The target is a (2Fe-2S) ferredoxin domain-containing protein from Actinomycetes.

Target sequence: MSRRGTGPEEPTLTVCRGCCCGRTEKHPEVDHRAQLSALQATGVRVRVVDCLDACERSNVVVVSPSPAGRDAGARPVWLGGVLDVETTTEVAEWVRAGGPGVADPPGFLDLQVFSPSRRTRAEAEL

Starting antibody Fv, with heavy (HC) and light (LC) chains each numbered sequentially: VH: EVQLVESGGGLVQPGGSLRLSCAASGFTLSSYYMHWVRQATGKGLEWVSGIATQGNTRYPDSVKGRFTISRENAKNSLYLQMNSLRAGDTAVYYCARLGLSVSPPYHYKDVWGQGTTVTVSS VL: DIQMTQSPSTLSASVGDRVTITCRASQSISSYLAWYQQKPGKAPKLLIYKASNLQSGVPSRFSGSGSGTEFTLTISSLQPDDFATYYCKQSYRGITFGQGTKVEIK

In silico complex, binder last:
Amino acid sequence: MSRRGTGPEEPTLTVCRGCCCGRTEKHPEVDHRAQLSALQATGVRVRVVDCLDACERSNVVVVSPSPAGRDAGARPVWLGGVLDVETTTEVAEWVRAGGPGVADPPGFLDLQVFSPSRRTRAEAEL
Amino acid sequence: EVQLVESGGGLVQPGGSLRLSCAASGFTLSSYYMHWVRQATGKGLEWVSGIATQGNTRYPDSVKGRFTISRENAKNSLYLQMNSLRAGDTAVYYCARLGLSVSPPYHYKDVWGQGTTVTVSS
Amino acid sequence: DIQMTQSPSTLSASVGDRVTITCRASQSISSYLAWYQQKPGKAPKLLIYKASNLQSGVPSRFSGSGSGTEFTLTISSLQPDDFATYYCKQSYRGITFGQGTKVEIK
């Protein structure tokens, strides 16, 4: 098992699985277990939470910057509609490249960014 | 069966407008990045628009401000509104899903329509 | 925008020949490169994705290689069905197709 996801030097993924994210009845064409496994396979820390209070945007993934990214002024990036494998792969590749503040998001991933409410952002403790 | 069918092409004068439609079947259109790609006779492929799953859009400089991609989820349909048309916009326009499937088995499964022809001529 | 340059523009070959087509990107696109085949009157068909992965149902005589800025599509032994136009496509930032390479019977 890789220990890369436990270091403070890497980006962190926060993945919603509980309220509306990862639900087959809402997104029946998506293999939600395989999606989570692909994100976990990056080796960065993956924090699985019950709800990110952004259900209209499911599936939601938050990418928190590494210390280097935060020093460069980056803040957590909220991604919505993370459904197809291409988008999931883009997230995985972005974190492997160093994430927010270190690398640009590949492909069309920038079009999946949204701004959650101030309350939602604060409650996620990111 | 997964299928995309374009319609709405035709002859239009320079400066005119035309709206292309693309009906998707066999998959939920809004779960994928969707694109329009065009090809002039005897020329190469040119990407002209994309729409992400949340509805945000992107355009190359050649059509930005003139073309608008949109979708109607209730009809599982994609659209391209083309305004201020020029002779250089004459082409076959394809609706396309370019990427991996959302369900197993996971592999790249591009889906292209048959194309619809737009001719811009005075 | 990222520019994609294919060479050659046209290639004459015989059945059984080994065919190599190259594609160069104006900046690194990592491995975000696909190869397409197109026959007259038809939509393009995906052959290779992520530079080197063979799409399901595509004959194993097709292969792709490269990363960064230089990419190659190889057909190990050309068959009659392979006379077509080939395009590379980058998807690292937006989408750009190469100008195409027409493979013609010699």
């Amino acid at each position: 098992m890789s220990r890369r996801g436990t270091g403070p030097e890497e980006p962190t993924l926060t993945v919603c699985r509980g309220c509306c994210c990862g639900r087959t009845e809402k997104h029946p064409e998506v293999d939600h277990r395989a999606q989570l496994s692909a994100l976990q396979a990056t080796g960065v820390r993956v924090r699985v939470v019950d709800c990110l209070d952004a259900c209209e945007r499911s599936n939601v993934v938050v990418v928190s910057p590494s210390p280097a990214g935060r020093d460069a002024g980056a803040r957590p990036v909220w991604l919505g509609g993370v459904l197809d494998v291409e988008t999931t792969t883009e997230v995985a590749e972005w974190v492997r490249a160093g994430g927010p503040g270190v690398a640009d998001p590949p492909g069309f991933l920038d079009l999946q960014v949204f701004s959650p409410s101030r309350r939602t952002r604060a409650e996620a403790e990111l | 069966e997964v299928q995309l069918v374009e319609s709405g092409g035709g002859l239009v004068q320079p400066g005119g407008s035309l709206r292309l439609s693309c009906a998707a079947s066999g998959f939920t259109l809004s779960s994928y990045y969707m694109h329009w790609v065009r090809q002039a006779t005897g020329k190469g492929l040119e990407w002209v628009s994309g729409i992400a799953t949340q509805g945000n859009t992107r355009y190359p400089d050649s059509v930005k401000g003139r073309f608008t991609i949109s979708r109607e989820n209730a009809k599982n349909s994609l659209y391209l509104q083309m305004n201020s048309l020029r002779a250089g916009d004459t082409a076959v326009y394809y609706c396309a899903r370019l990427g991996l499937s959302v369900s197993p088995p996971y592999h790249y499964k591009d889906v292209w329509g048959q194309g619809t022809t737009v001719t811009v001529s005075s | 925008d990222i520019q994609m340059t294919q060479s050659p523009s046209t290639l004459s070959a015989s059945v059984g020949d080994r065919v190599t087509i190259t594609c160069r990107a104006s900046q690194s696109i990592s491995s975000y490169l696909a190869w397409y085949q197109q026959k007259p009157g038809k939509a393009p068909k995906l052959l290779i994705y992520k530079a080197s992965n063979l799409q399901s149902g595509v004959p194993s005589r097709f292969s792709g290689s490269g990363s960064g800025t230089e990419f190659t599509l190889t057909i190990s032994s050309l068959q009659p069905d392979d006379f077509a136009t080939y395009y590379c496509k980058q998807s690292y930032r937006g989408i750009t197709f190469g100008q195409g390479t027409k493979v013609e019977i010699k």

All structures and changes in binding described here are predictions, not measurements.

## Variant 1

Problem: What happens with HC L100V and LC Y92V?

Solution: The pair is predicted to be strongly deleterious. In the starting design, HC L100 rests against target V85, while LC Y92 lies on target P106 and shares a backbone hydrogen bond with G107. The shorter valines may fall short of these surfaces, but the variant cannot be placed reliably on the target. The starting antibody remains the working design.

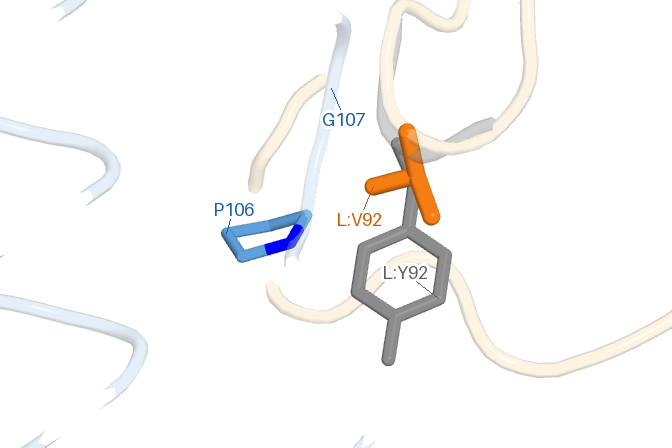
LC Y92V overlaid on the earlier pose, with the old side chain gray, the new one orange and target P106 and G107 blue. Here and below, any dashes link polar atoms that lie close in one sampled model; a bond that most other predictions lack is treated as absent in the text.

## Variant 2

Problem: How do HC Y108R and LC Y92F fare?

Solution: Computed binding goes down sharply, and neither is kept. HC R108 replaces the tyrosine's hydrogen bond to target E86 with a salt bridge. LC F92 preserves the contacts with target P106 and G107. These plausible interactions do not explain the loss.

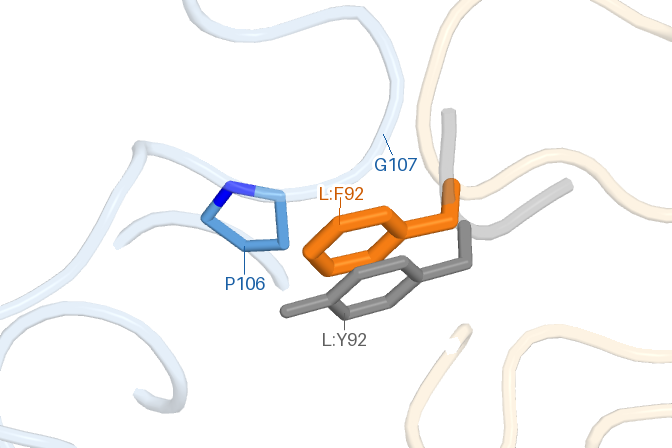
LC Y92F beside target P106 and G107.

## Variant 3

Problem: What do HC L100Y and HC S103R do?

Solution: They are predicted to be neutral. HC Y100 keeps the leucine's contact with target V85 and adds E86. HC R103 lies against target E29, which the serine only grazes, and HC Y106 gains a hydrogen bond to target D31. The extra contact brings no clear advantage, so the working design stands.

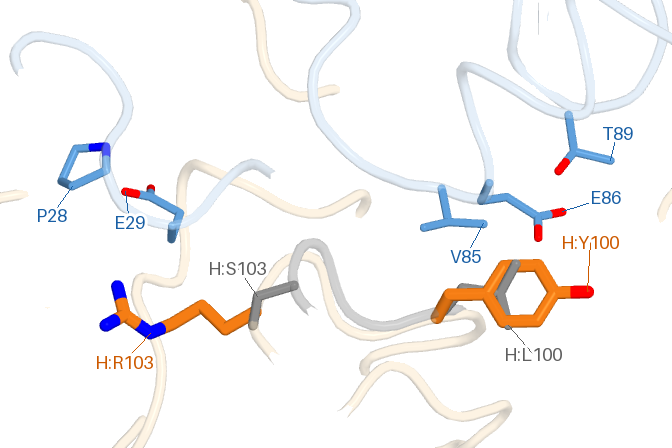
HC L100Y and S103R with target E29, V85 and E86.

## Variant 4

Problem: What follows from HC S103Y with LC R93N?

Solution: This is a much poorer predicted binder and is dropped. Beforehand, HC S103 only brushes target E29, as LC R93 does target D104. The variant has no dependable pose, and such faint starting contacts leave the cause unclear.

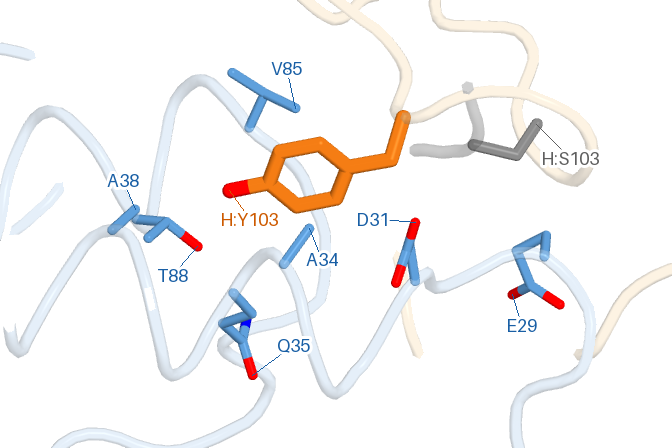
HC S103Y with target E29, D31, A34 and V85.

## Variant 5

Problem: How does HC L100Y behave alongside HC S31K?

Solution: The combination is computed to be highly unfavorable and is set aside. HC S31 sits at the edge of target E29, L83 and D84, and HC L100 touches target V85, but where their replacements lie is uncertain. Because HC L100Y is tolerated in variant 3, suspicion falls on the lysine or the pairing, despite the acidic surroundings.

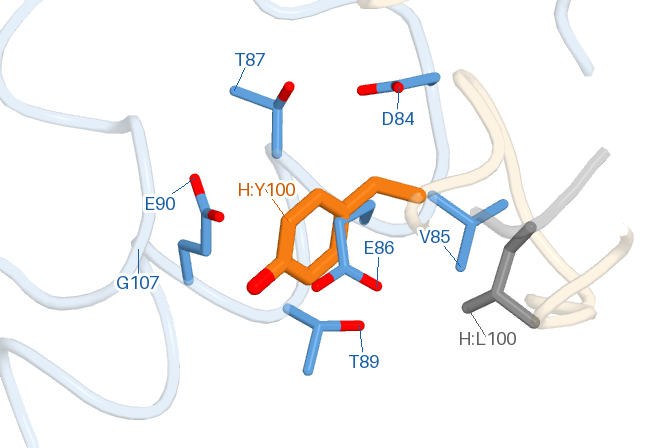
HC L100Y overlaid on the earlier pose, near target D84, V85 and E86.

## Variant 6

Problem: What is the effect of HC T53L and LC K50E?

Solution: They are predicted to be severely damaging and are discarded. HC T53 hydrogen-bonds to target Q112 and the G81 backbone, which a leucine side chain cannot do. LC K50 forms a salt bridge with target E93, which glutamate would probably repel. Either could matter, though no trustworthy pose confirms it.

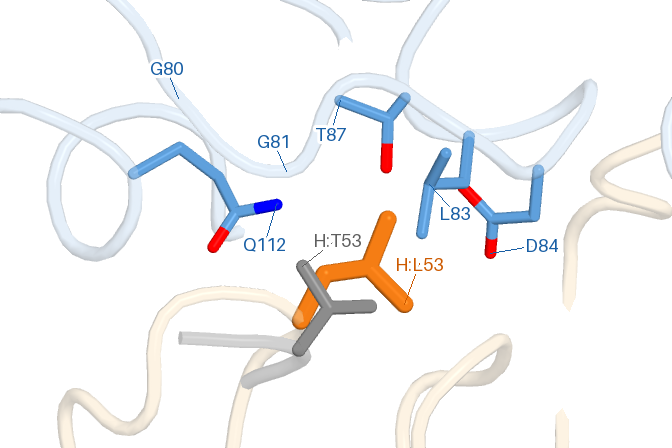
HC T53L overlaid on the earlier pose, near target G81 and Q112.

## Variant 7

Problem: Where do HC Y33M and LC S91A lead?

Solution: Computed binding goes up, and both enter the working design. HC Y33 contacts target E86, F108 and Q112 and hydrogen-bonds to T87 and E90, whereas methionine keeps only the nonpolar contact with F108. In CDR-H3, the backbones of HC L100 and S101 now hydrogen-bond to target E86, although the loop gives up some packing. Removing the ring may let it settle differently. LC A91 skims target G107 just as serine does, and neither mutation is tested alone.

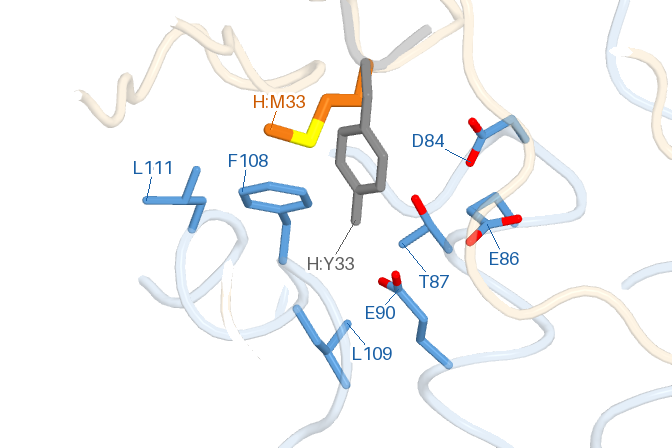
HC Y33M among target E86, T87, E90 and F108.

## Variant 8

Problem: What comes of HC S31T plus the reversal LC A91S?

Solution: The pair is predicted to be beneficial. HC T31 stays loosely beside target E29, L83 and D84 and now also grazes V30, perhaps through its added methyl group. LC S91 remains marginal to target G107, while neighboring LC Y92 gains packing against target P106. These small shifts do not reveal which mutation matters. The working design now carries HC S31T and Y33M with the original LC.

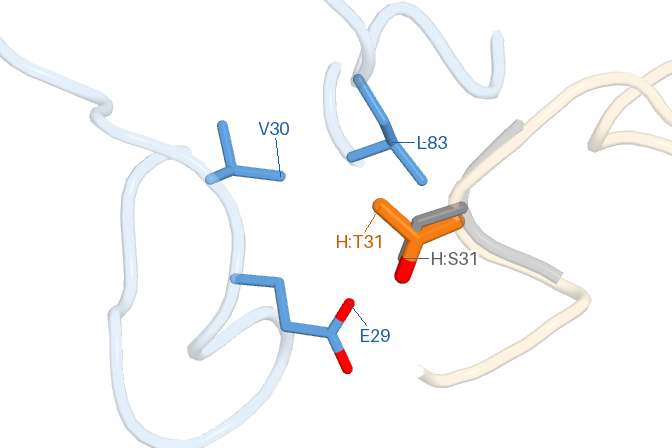
HC S31T beside target E29, V30 and L83.

## Variant 9

Problem: How does the design respond to HC L98Y and HC Y106W?

Solution: It becomes a poorer predicted binder, so neither stays. HC Y98 loses the leucine's light touch on target E86. HC W106 packs against target A34 and V85, where the tyrosine merely brushes D31. That nonpolar match looks reasonable, so the cost may lie in fitting larger residues into CDR-H3.

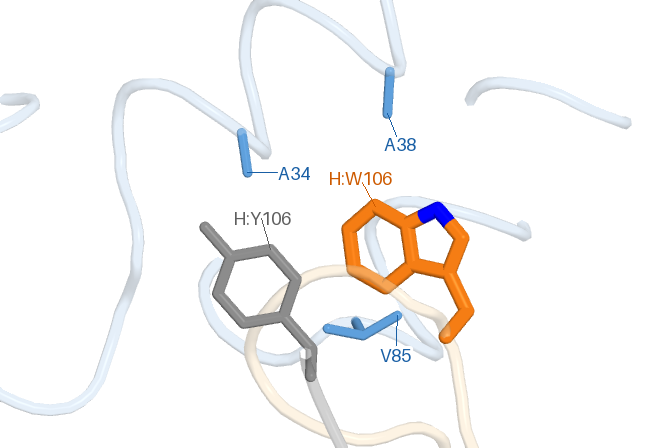
HC Y106W with target A34, A38 and V85, the old binder overlaid on the new pose.

## Variant 10

Problem: What about HC G99W with LC R93I?

Solution: This variant is computed to be unfavorable and is not retained. HC W99 covers target V85 and E86, where glycine scarcely reaches E86. LC I93 loses the arginine's slight contacts with target D104 and G107, and LC Y92 comes off target P106. Losing a positive charge near an aspartate may contribute, as may losing glycine's flexibility.

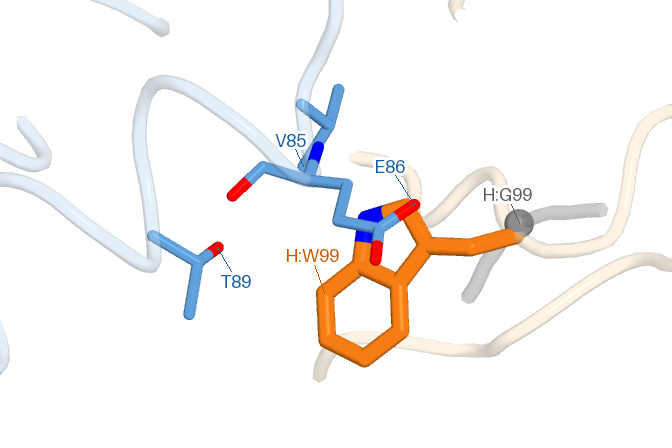
HC G99W beside target V85, E86 and T89.

## Variant 11

Problem: What results from HC F27Y and LC G94S?

Solution: They are predicted to be tolerated, without a gain, and the working design is unchanged. Either ring at HC 27 only skirts target E29. LC S94 keeps the glycine's faint contact with target F108 and adds one with G107. Both positions remain peripheral, which fits the outcome.

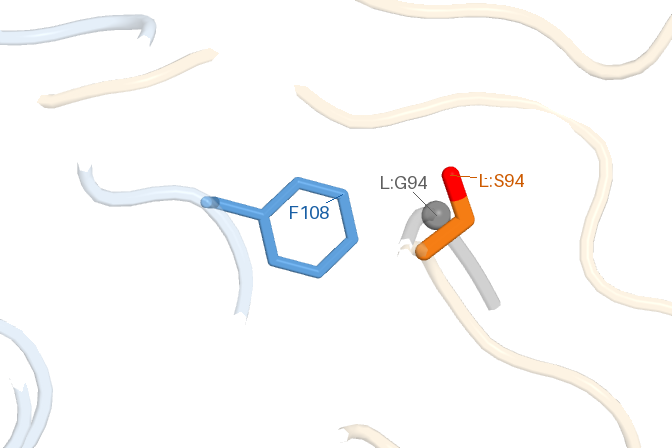
LC G94S beside target F108.

## Variant 12

Problem: How do HC R58N and HC V102I affect the design?

Solution: Computed binding falls steeply, and both are left behind. HC R58 lies along target F108 and L111 and forms a salt bridge with D110. The shorter, uncharged asparagine hardly reaches L111, and HC H35 and W47 also lose their hold on target F108. HC I102 fails to keep the valine's contact with target V85. Disruption of both nonpolar patches plausibly outweighs new hydrogen bonds elsewhere.

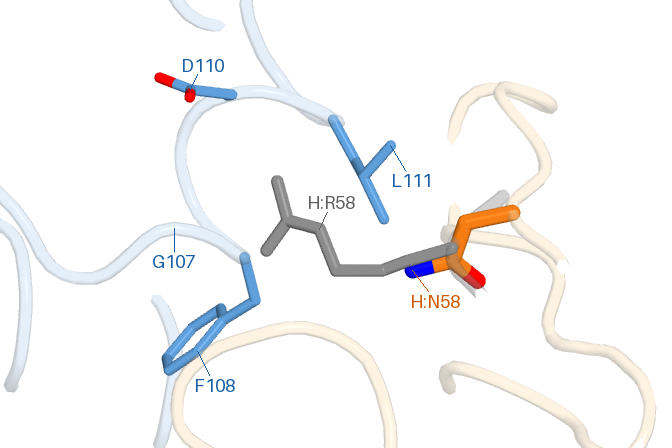
HC R58N with target F108, D110 and L111.

## Variant 13

Problem: What happens when HC Q54L joins HC G99K?

Solution: The result is a better predicted binder and becomes the working design. HC L54 gives up the glutamine's hydrogen bond to target R57 but nestles against R57, G80, Q112 and F114, with a backbone hydrogen bond to Q112. This patch appears to suit a nonpolar side chain. HC K99, like glycine, only grazes target E86 and forms no salt bridge. Nearby, HC S101 gains a hydrogen bond to target E90, and the HC V102 backbone gains one to target E86. Either mutation could be responsible.

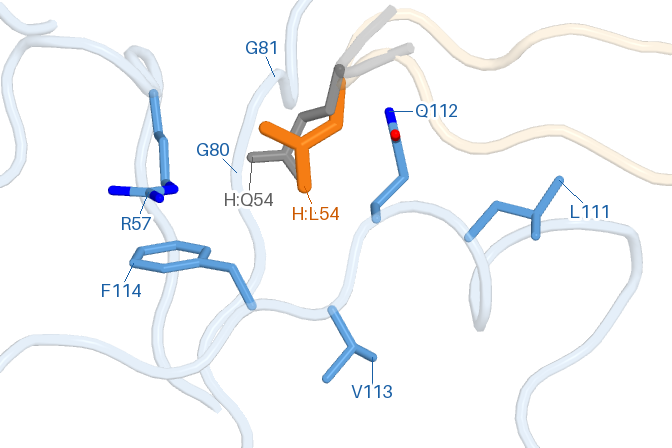
HC Q54L among target R57, G80, Q112 and F114.

## Variant 14

Problem: What do HC Y32W and HC V102I bring?

Solution: They are predicted to be deleterious and are not adopted. HC W32 still rests on target D84 but lacks the tyrosine's hydrogen bond to E29. HC I102 loses the valine's packing with target V85 and E86 and its backbone bond to E86. Isoleucine also disengages in variant 12, suggesting a tight fit here, though it is never tested alone.

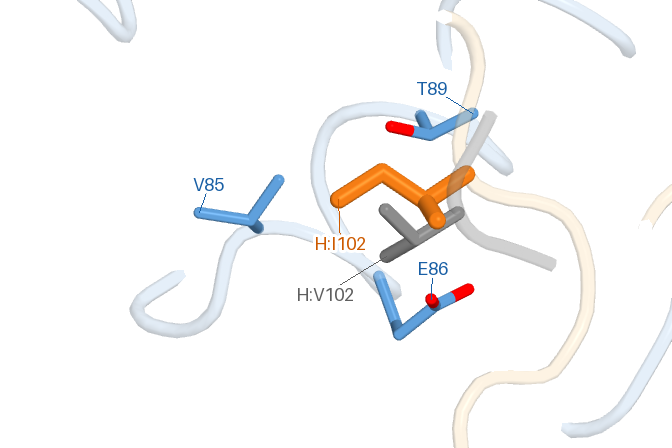
HC V102I with target V85, E86 and T89.

## Variant 15

Problem: How do HC A52I and HC L98R turn out?

Solution: They are computed to be strongly unfavorable and are not kept. HC I52 extends the alanine's contact with target L111 to Q112, and HC R98 turns a slight contact with target E86 into a salt bridge. However, the antibody shifts: HC T28 loses its hydrogen bonds to target E29, and HC Y32 leaves target D84. The added bulk may push it out of register.

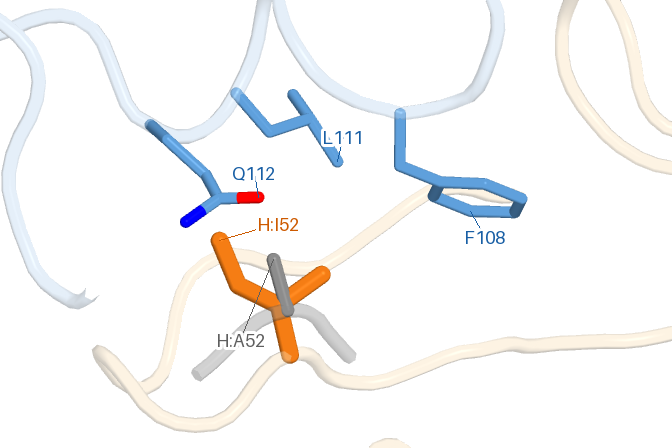
HC A52I beside target F108, L111 and Q112.

## What this target wants

The best design is variant 13, a far better predicted binder than the start. It carries HC S31T, Y33M, Q54L and G99K with the original LC.

Final sequence: VH: EVQLVESGGGLVQPGGSLRLSCAASGFTLSTYMMHWVRQATGKGLEWVSGIATLGNTRYPDSVKGRFTISRENAKNSLYLQMNSLRAGDTAVYYCARLKLSVSPPYHYKDVWGQGTTVTVSS VL: DIQMTQSPSTLSASVGDRVTITCRASQSISSYLAWYQQKPGKAPKLLIYKASNLQSGVPSRFSGSGSGTEFTLTISSLQPDDFATYYCKQSYRGITFGQGTKVEIK

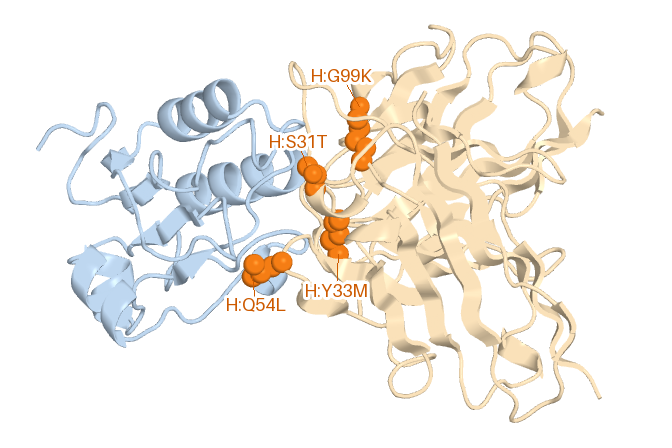
The final complex, with the target pale blue, the binder pale orange and the changed side chains as orange spheres.

The predictions favor nonpolar cover for target F108 from HC M33, H35, W47 and L100 and LC I95. Beside it, they favor a small HC A52 against target L111, a long, positive HC R58 reaching target D110, and leucine at HC 54 against target F114.

Target E86 is best met by backbone hydrogen bonds from HC 100 to 102, with valine at HC 102 against target V85. Polar partners complete the modelled interface: HC T28 and Y32 for target E29, HC T53 for target G81 and Q112, HC Y108 for target D84, LC Y32 and K50 for target E93, and LC R93 for target D104.

The predictions disfavor variants with arginine at HC 98 or 108, even with a salt bridge to target E86. They also disfavor those with isoleucine at HC 102, tryptophan at HC 32, 99 or 106, or lost polar contacts at HC 53, HC 58 or LC 50. Since the mutations come in pairs, each of these preferences is an inference.